# Substitutions in a nanobody against an FkbM family methyltransferase

The target is an FkbM family methyltransferase from Pseudomonadota, possibly a single domain of the protein. The site spans its N-terminal loop, the following strand, and a nearby helix with adjoining loops.

Target sequence: MLDPGELVAPALLKIDVQGHEYEALEGAAGVLAGFEQVVVEVSFVELYEGQKLAGDVTALLHDAGFALAGVFNLRRARSGACLQADFLFERGGGGD

Starting nanobody: QVQLQESGGGLVQAGGSLRLSCAASGRTDGLYRSGWFRQAPGKEREFVTAINWNGGPLNYADSVKGRFTISRDNAKNTAYLQMNSLKPEDTAVYYCAGVFRDASNPRLYYLYWGQGTQVTVSS

The predicted pose of the binder on its target:
Amino acid sequence: MLDPGELVAPALLKIDVQGHEYEALEGAAGVLAGFEQVVVEVSFVELYEGQKLAGDVTALLHDAGFALAGVFNLRRARSGACLQADFLFERGGGGD
Amino acid sequence: QVQLQESGGGLVQAGGSLRLSCAASGRTDGLYRSGWFRQAPGKEREFVTAINWNGGPLNYADSVKGRFTISRDNAKNTAYLQMNSLKPEDTAVYYCAGVFRDASNPRLYYLYWGQGTQVTVSS
Repeated sequence: MLDPGELVAPALLKIDVQGHEYEALEGAAGVLAGFEQVVVEVSFVELYEGQKLAGDVTALLHDAGFALAGVFNLRRARSGACLQADFLFERGGGGD
Repeated sequence: QVQLQESGGGLVQAGGSLRLSCAASGRTDGLYRSGWFRQAPGKEREFVTAINWNGGPLNYADSVKGRFTISRDNAKNTAYLQMNSLKPEDTAVYYCAGVFRDASNPRLYYLYWGQGTQVTVSS
């Protein structure tokens, strides 16, 4: 068991809430303390009524001190349109 | 599977006190951090406070400093929010959040939410 005051760096928080990613992160800065990376599945089109999209999630995490650092697992419709992807966010460069 | 259950909400007069509980059940051996959030009608969910499971409180929102205190009972896998000197603007649904470490990957954590408990402070 790790010391509760120490995260194993880089600590990664994964959000897996199926269409409620924005709401799960909204106001969450206090629980994000100490995490270097956040991985969240985002959508480029509404798959759930009222779902916030990739741009909204990105803006939210940017305001919390994170920047988009990677895009993985891109899923496309048969038409070629982008549907979803996993976004990796990392804390911005500045000192703590 | 992890579940978080809030309790202790209700109706209270301004100046009064309530104590909220957040009990974790299921697979609780990865519990790392607990937090409290609240959401008033028509507003975004806002952070109230958080505590590391084997440490002290992390911080408090400015609006509750000096009035609210977070604590924990590790034997019961329960976090508490003591709310004193309550004001009408504290009226909200209060949500417990829990951060759990993955069983296999020590660098991986998940965030879970409880269903919320209503706190109503009348003038």

All structures and outcomes here are computed predictions, not laboratory measurements. Residues are numbered sequentially along each chain, without an antibody numbering scheme. Substitutions are in the binder, and each mutant is built from and compared with the best design so far.

## A50G, L108E and L111S

What happens with glycine in CDR2 and two polar replacements for CDR3 leucines?

Result: A large loss is predicted, and the starting design stays. Binder Leu108 and Leu111 normally rest on target Leu12 and Ile15, while Ala50 only grazes the target. The mutant finds no reliable placement, perhaps because polar groups suit those hydrophobic partners poorly.

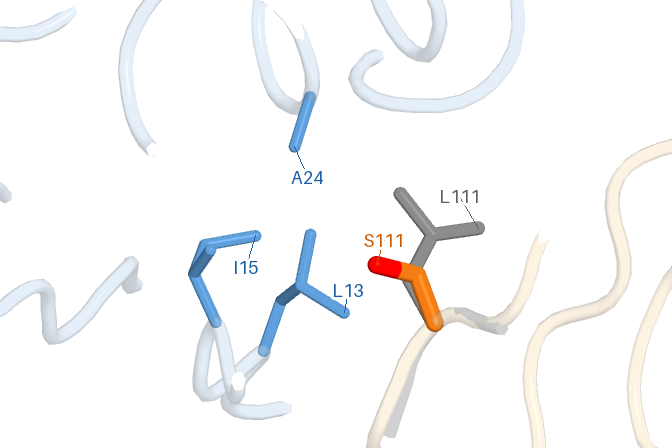
L111S beside target Leu13, Ile15 and Ala24, with the old side chain gray, the new one orange and the target blue. Each close-up shows one of several predicted models, with close polar atoms joined by dashes; the description keeps to bonds found in a majority of the models.

## Y110N and L111F

How do neighboring asparagine and phenylalanine substitutions fare in CDR3?

Result: This mutant is expected to be a stronger binder, and both substitutions are kept. The nanobody shifts, and its residue 111 trades target Ile15 for Val17 and Ala24, adding a backbone hydrogen bond with target Lys14. Binder Asn110 largely gives up tyrosine's contact with that lysine. The phenyl ring plausibly fills the nonpolar patch better, though neither substitution is tested alone.

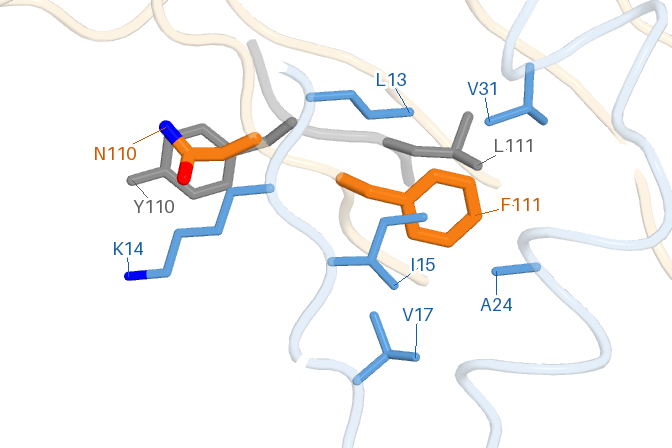
L111F and Y110N near target Lys14, Ile15, Val17 and Ala24.

## R101H and F111E

What do histidine and glutamate do in CDR3?

Result: The pair is expected to hurt badly and is dropped. Binder Arg101 ordinarily hydrogen-bonds to the target's Glu6 backbone, and Phe111 covers target Val17 and Ala24. The mutant's position is uncertain, but a charge against that nonpolar patch is a likely liability.

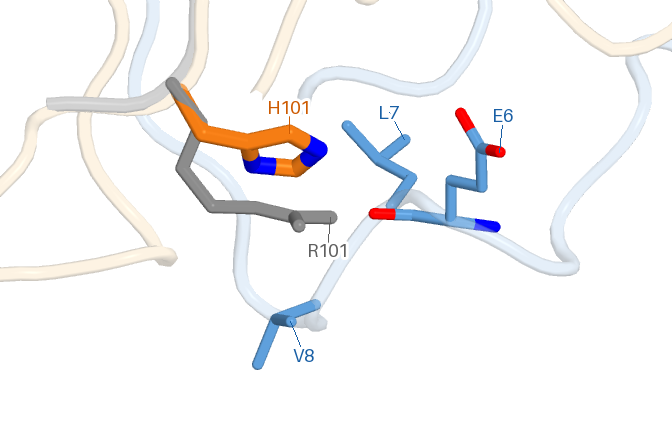
R101H near target Glu6, Leu7 and Val8, with the mutant overlaid on the earlier design's pose.

## N59T, R101I and Y109I

How do three beta-branched side chains fare across CDR2 and CDR3?

Result: The mutant is expected to be a much weaker binder and is discarded. No dependable complex emerges. Binder Asn59 is peripheral, but Tyr109 lies against target Leu7, Ala11 and Phe35 and pairs its backbone with target Leu12 and Lys14. Losing that ring, Arg101's hydrogen bond, or both could be responsible.

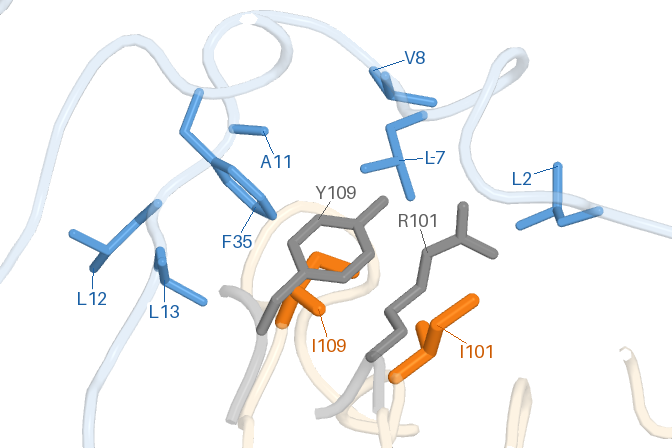
Y109I and R101I near target Leu2, Leu7, Leu12 and Phe35.

## W53Y and L108M

What follows from tyrosine in CDR2 and methionine in CDR3?

Result: A gain is predicted, and both carry forward. Binder Tyr53 settles against target Pro4 and Gly5, where tryptophan makes no lasting contact. Binder Met108 retains target Leu12 and adds Lys14, perhaps because its flexible chain can lie along the lysine's hydrocarbon stem.

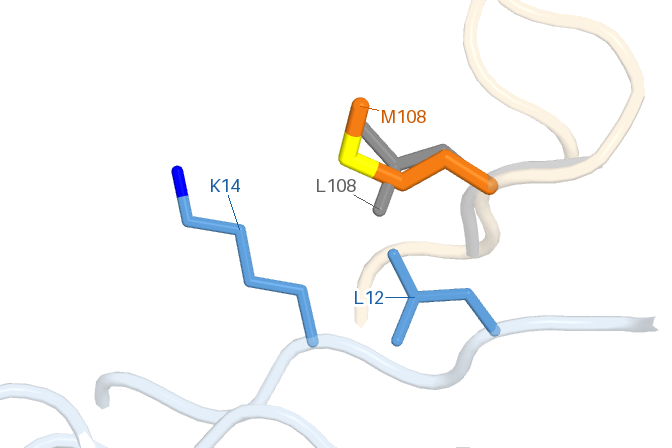
L108M beside target Leu12 and Lys14.

## Y32W, Y53F and N54G

What happens when two CDR aromatics are exchanged and an asparagine becomes glycine?

Result: These are expected to hurt and are not kept. Binder Trp32 adds target Phe35 to its partners, but Phe53 leaves target Pro4 and Gly5, and Gly54 scarcely reaches Gly5. Binder Arg33 also loses two hydrogen bonds. These losses may outweigh the larger ring's extra contact.

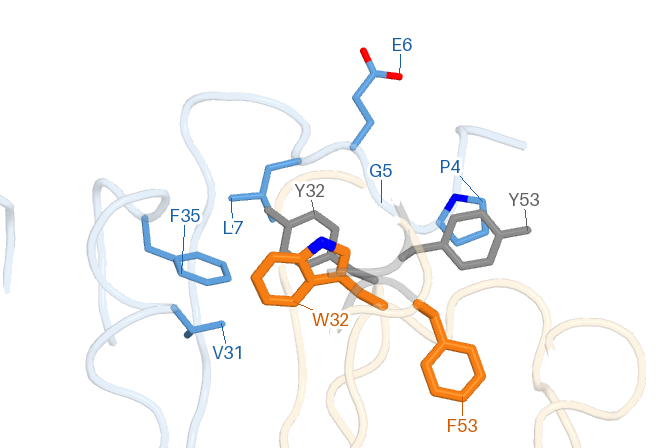
Y32W and Y53F near target Pro4, Gly5, Leu7 and Phe35.

## Y53L and L58G

How does CDR2 respond to two smaller side chains?

Result: A weaker binder is expected, so neither is retained. Binder Leu53 only brushes target Pro4 and Gly5, and Gly58 loses leucine's contact with target Gly30. A flat ring probably covers that proline and exposed backbone better than leucine does.

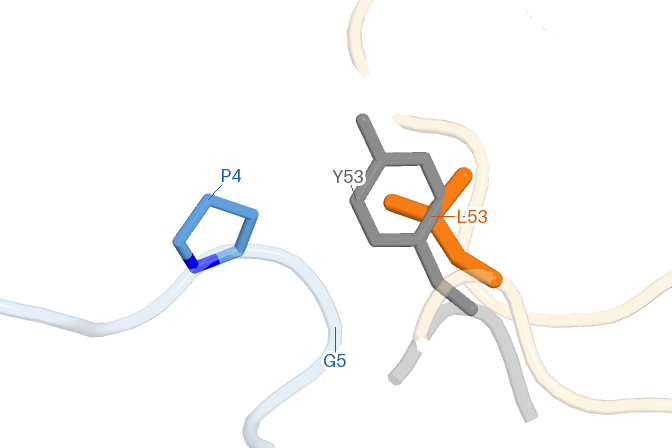
Y53L beside target Pro4 and Gly5.

## R107Y and F111L

What is the effect of tyrosine at binder position 107 with leucine back at 111?

Result: The prediction is a loss, and the best design so far stands. Binder Tyr107 retains contact with target Val8 and Pro10 but lacks arginine's hydrogen bond to the Ala9 backbone. Binder Leu111 touches target Ile15 instead of Val17 and Ala24, and framework Glu44 loses its salt bridge with target Lys52. Either substitution could be at fault.

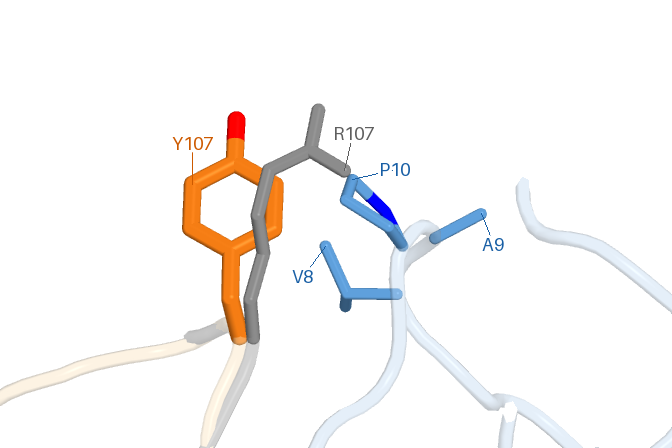
R107Y beside target Val8, Ala9 and Pro10.

## R33M

What happens when a CDR1 arginine becomes methionine?

Result: This substitution is expected to help and is adopted. Binder Arg33 hydrogen-bonds to the backbone of target Gly30, Val31 and Ala33, whereas Met33 simply leans on target Val31. Framework Phe37 also regains target Gly27. Those hydrogen bonds may not repay the cost of partly burying a charge.

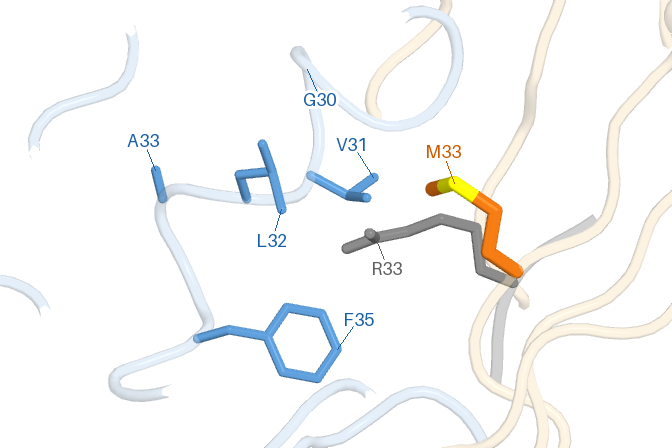
R33M near target Gly30, Val31 and Ala33.

## L31M, Y32D and F111V

How do methionine and aspartate in CDR1 combine with valine in CDR3?

Result: A steep loss is predicted, and all three are rejected. The mutant has no well-defined binding mode. Binder Leu31 is marginal, but Tyr32 covers target Gly5, Leu7 and Phe35, and Phe111 covers target Ile15, Val17 and Ala24. Removing both rings probably strips away too much nonpolar contact.

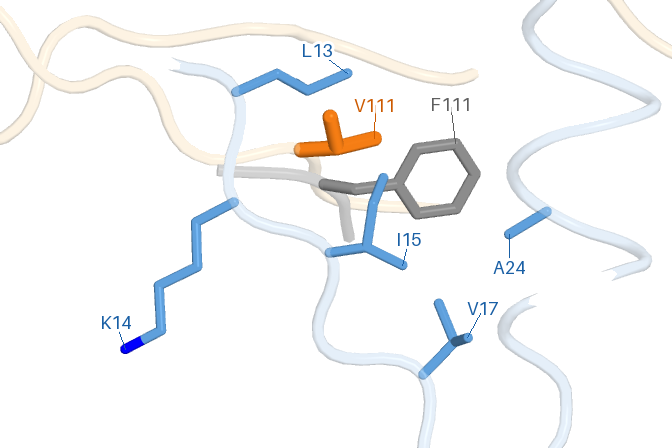
F111V near target Ile15, Val17 and Ala24.

## Y53R and R101L

What if CDR2 gains an arginine while CDR3 gives one up?

Result: The exchange is expected to hurt and is set aside. Binder Arg53 keeps target Pro4 and Gly5 and adds a hydrogen bond to the Pro4 backbone. Binder Leu101, however, loses arginine's contact with target Leu2. The shorter reach is one possible cause.

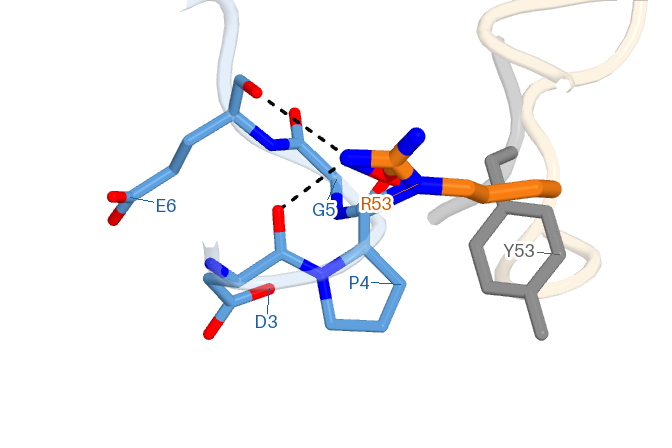
Y53R beside target Pro4 and Gly5.

## F111H

How does histidine compare with phenylalanine at binder position 111?

Result: Histidine is expected to make a far weaker binder, so phenylalanine stays. This change alone leaves the nanobody without a convincing placement. Target Ile15, Val17 and Ala24 offer only hydrocarbon side chains, which suggests that a smaller, polar ring cannot do the job.

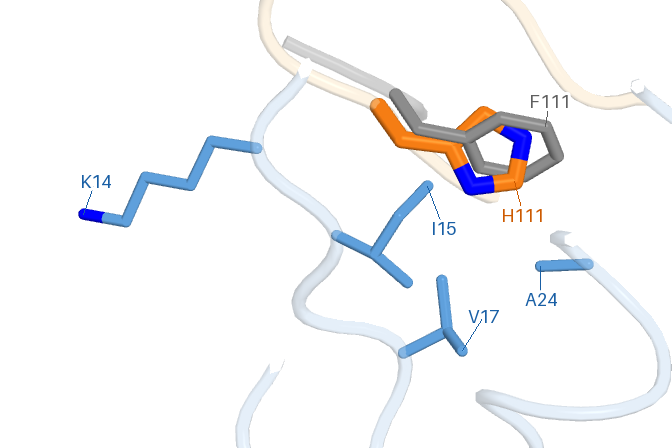
F111H near target Ile15, Val17 and Ala24.

## L31V, P106W and Y109F

What comes of valine in CDR1 with tryptophan and phenylalanine in CDR3?

Result: Together they give a predicted gain and are kept. Binder Phe109 loses tyrosine's hydrogen bonds to the target's Glu6 and Val8 backbone but retains target Leu7, Phe35 and the strand pairing, suggesting that the hydroxyl is dispensable. Binder Trp106 engages target Val8, Val31 stays peripheral, and Arg101 gains hydrogen bonds to the target's Pro4 and Glu6 backbone.

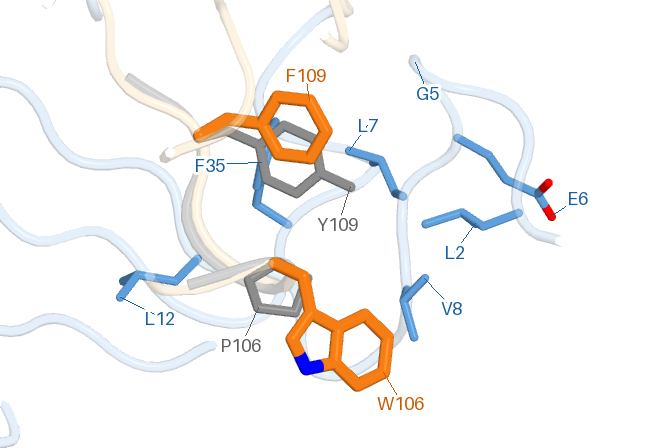
Y109F and P106W near target Leu7, Val8 and Phe35.

## Y32H and V99W

How do histidine in CDR1 and tryptophan in CDR3 fare?

Result: They are expected to hurt severely and are abandoned. Binder Tyr32 normally contacts target Leu7, Val31 and Phe35, and Val99 meets target Leu13. The mutant cannot be placed reliably. Histidine may be too polar here, or tryptophan too bulky.

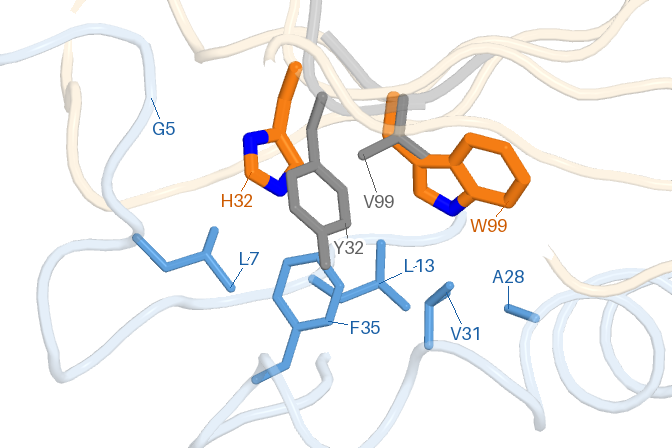
Y32H and V99W near target Leu7, Leu13, Val31 and Phe35.

## F100V and W106P

What happens with valine at binder position 100 and proline back at 106?

Result: A stronger binder is expected, and both are retained. Neither side chain at 100 holds a target contact, and Pro106 only skims target Leu2 and Val8, so local contacts do not explain the gain. Elsewhere, binder Tyr32 and Tyr53 regain target Gly5 and Pro4, respectively, perhaps through a change in loop shape.

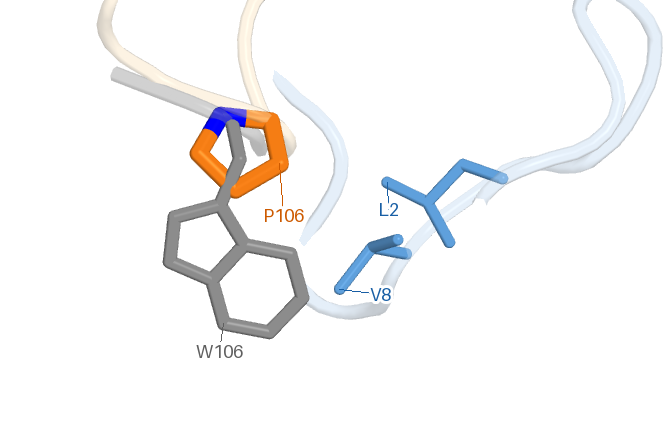
W106P near target Leu2 and Val8.

## Y112I

What does isoleucine do in place of this CDR3 tyrosine?

Result: A loss is predicted, and tyrosine remains. Binder Tyr112 only grazes target Val17, yet replacing it also costs Phe111 its Val17 contact and Trp113 its hydrogen bond to the target's Gly19 backbone. The tyrosine may help position its neighbors.

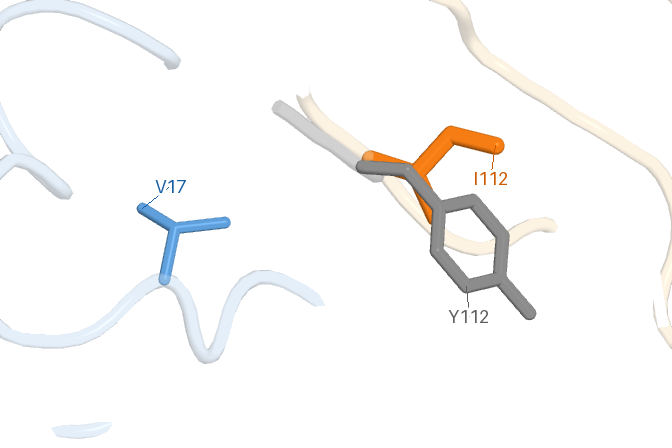
Y112I near target Val17.

## What this target wants from a binder

The best design overall carries L31V, R33M, W53Y, F100V, L108M, Y109F, Y110N and L111F. It has a confidently modelled interface and is expected to be a much stronger binder than the starting nanobody.

Final sequence: QVQLQESGGGLVQAGGSLRLSCAASGRTDGVYMSGWFRQAPGKEREFVTAINYNGGPLNYADSVKGRFTISRDNAKNTAYLQMNSLKPEDTAVYYCAGVVRDASNPRMFNFYWGQGTQVTVSS

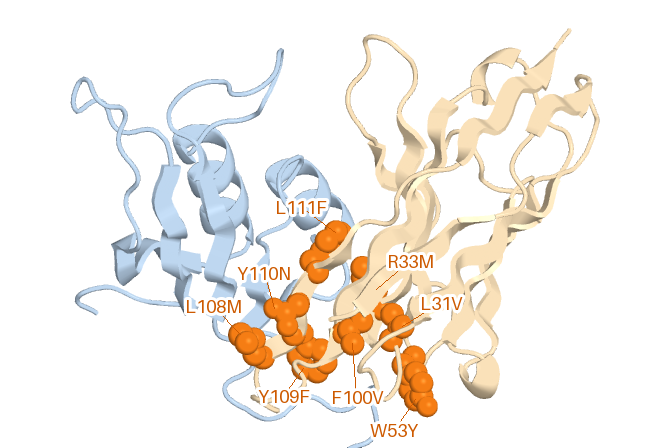
The final complex, with the target pale blue, the binder pale orange and side chains that differ from the start as orange spheres.

The predictions favor a CDR3 whose residues 107, 109 and 111 pair with the target's backbone at Leu12 and Lys14. Binder positions 109 and 111 suit phenylalanine, the first against target Leu7 and Phe35, the second against Ile15, Val17 and Ala24. Binder Met108 and Val99 add nonpolar contact along the strand, with Tyr112 apparently supporting Phe111 and Trp113.

Around this core, the predictions favor binder Tyr32 by target Leu7 and Phe35, uncharged Met33 on target Val31, and Tyr53 over target Pro4 and Gly5. Binder Arg101 and Arg107 supply long hydrogen-bond donors to the target's N-terminal loop. Many of these preferences rest on combined substitutions, while those at 33, 111 and 112 have single-substitution support.

The predictions argue against small or polar side chains at binder position 111 and, less directly, against polar replacements at 32 or losing the ring at 109. They also discourage adding hydrogen bonds at the expense of a good nonpolar fit.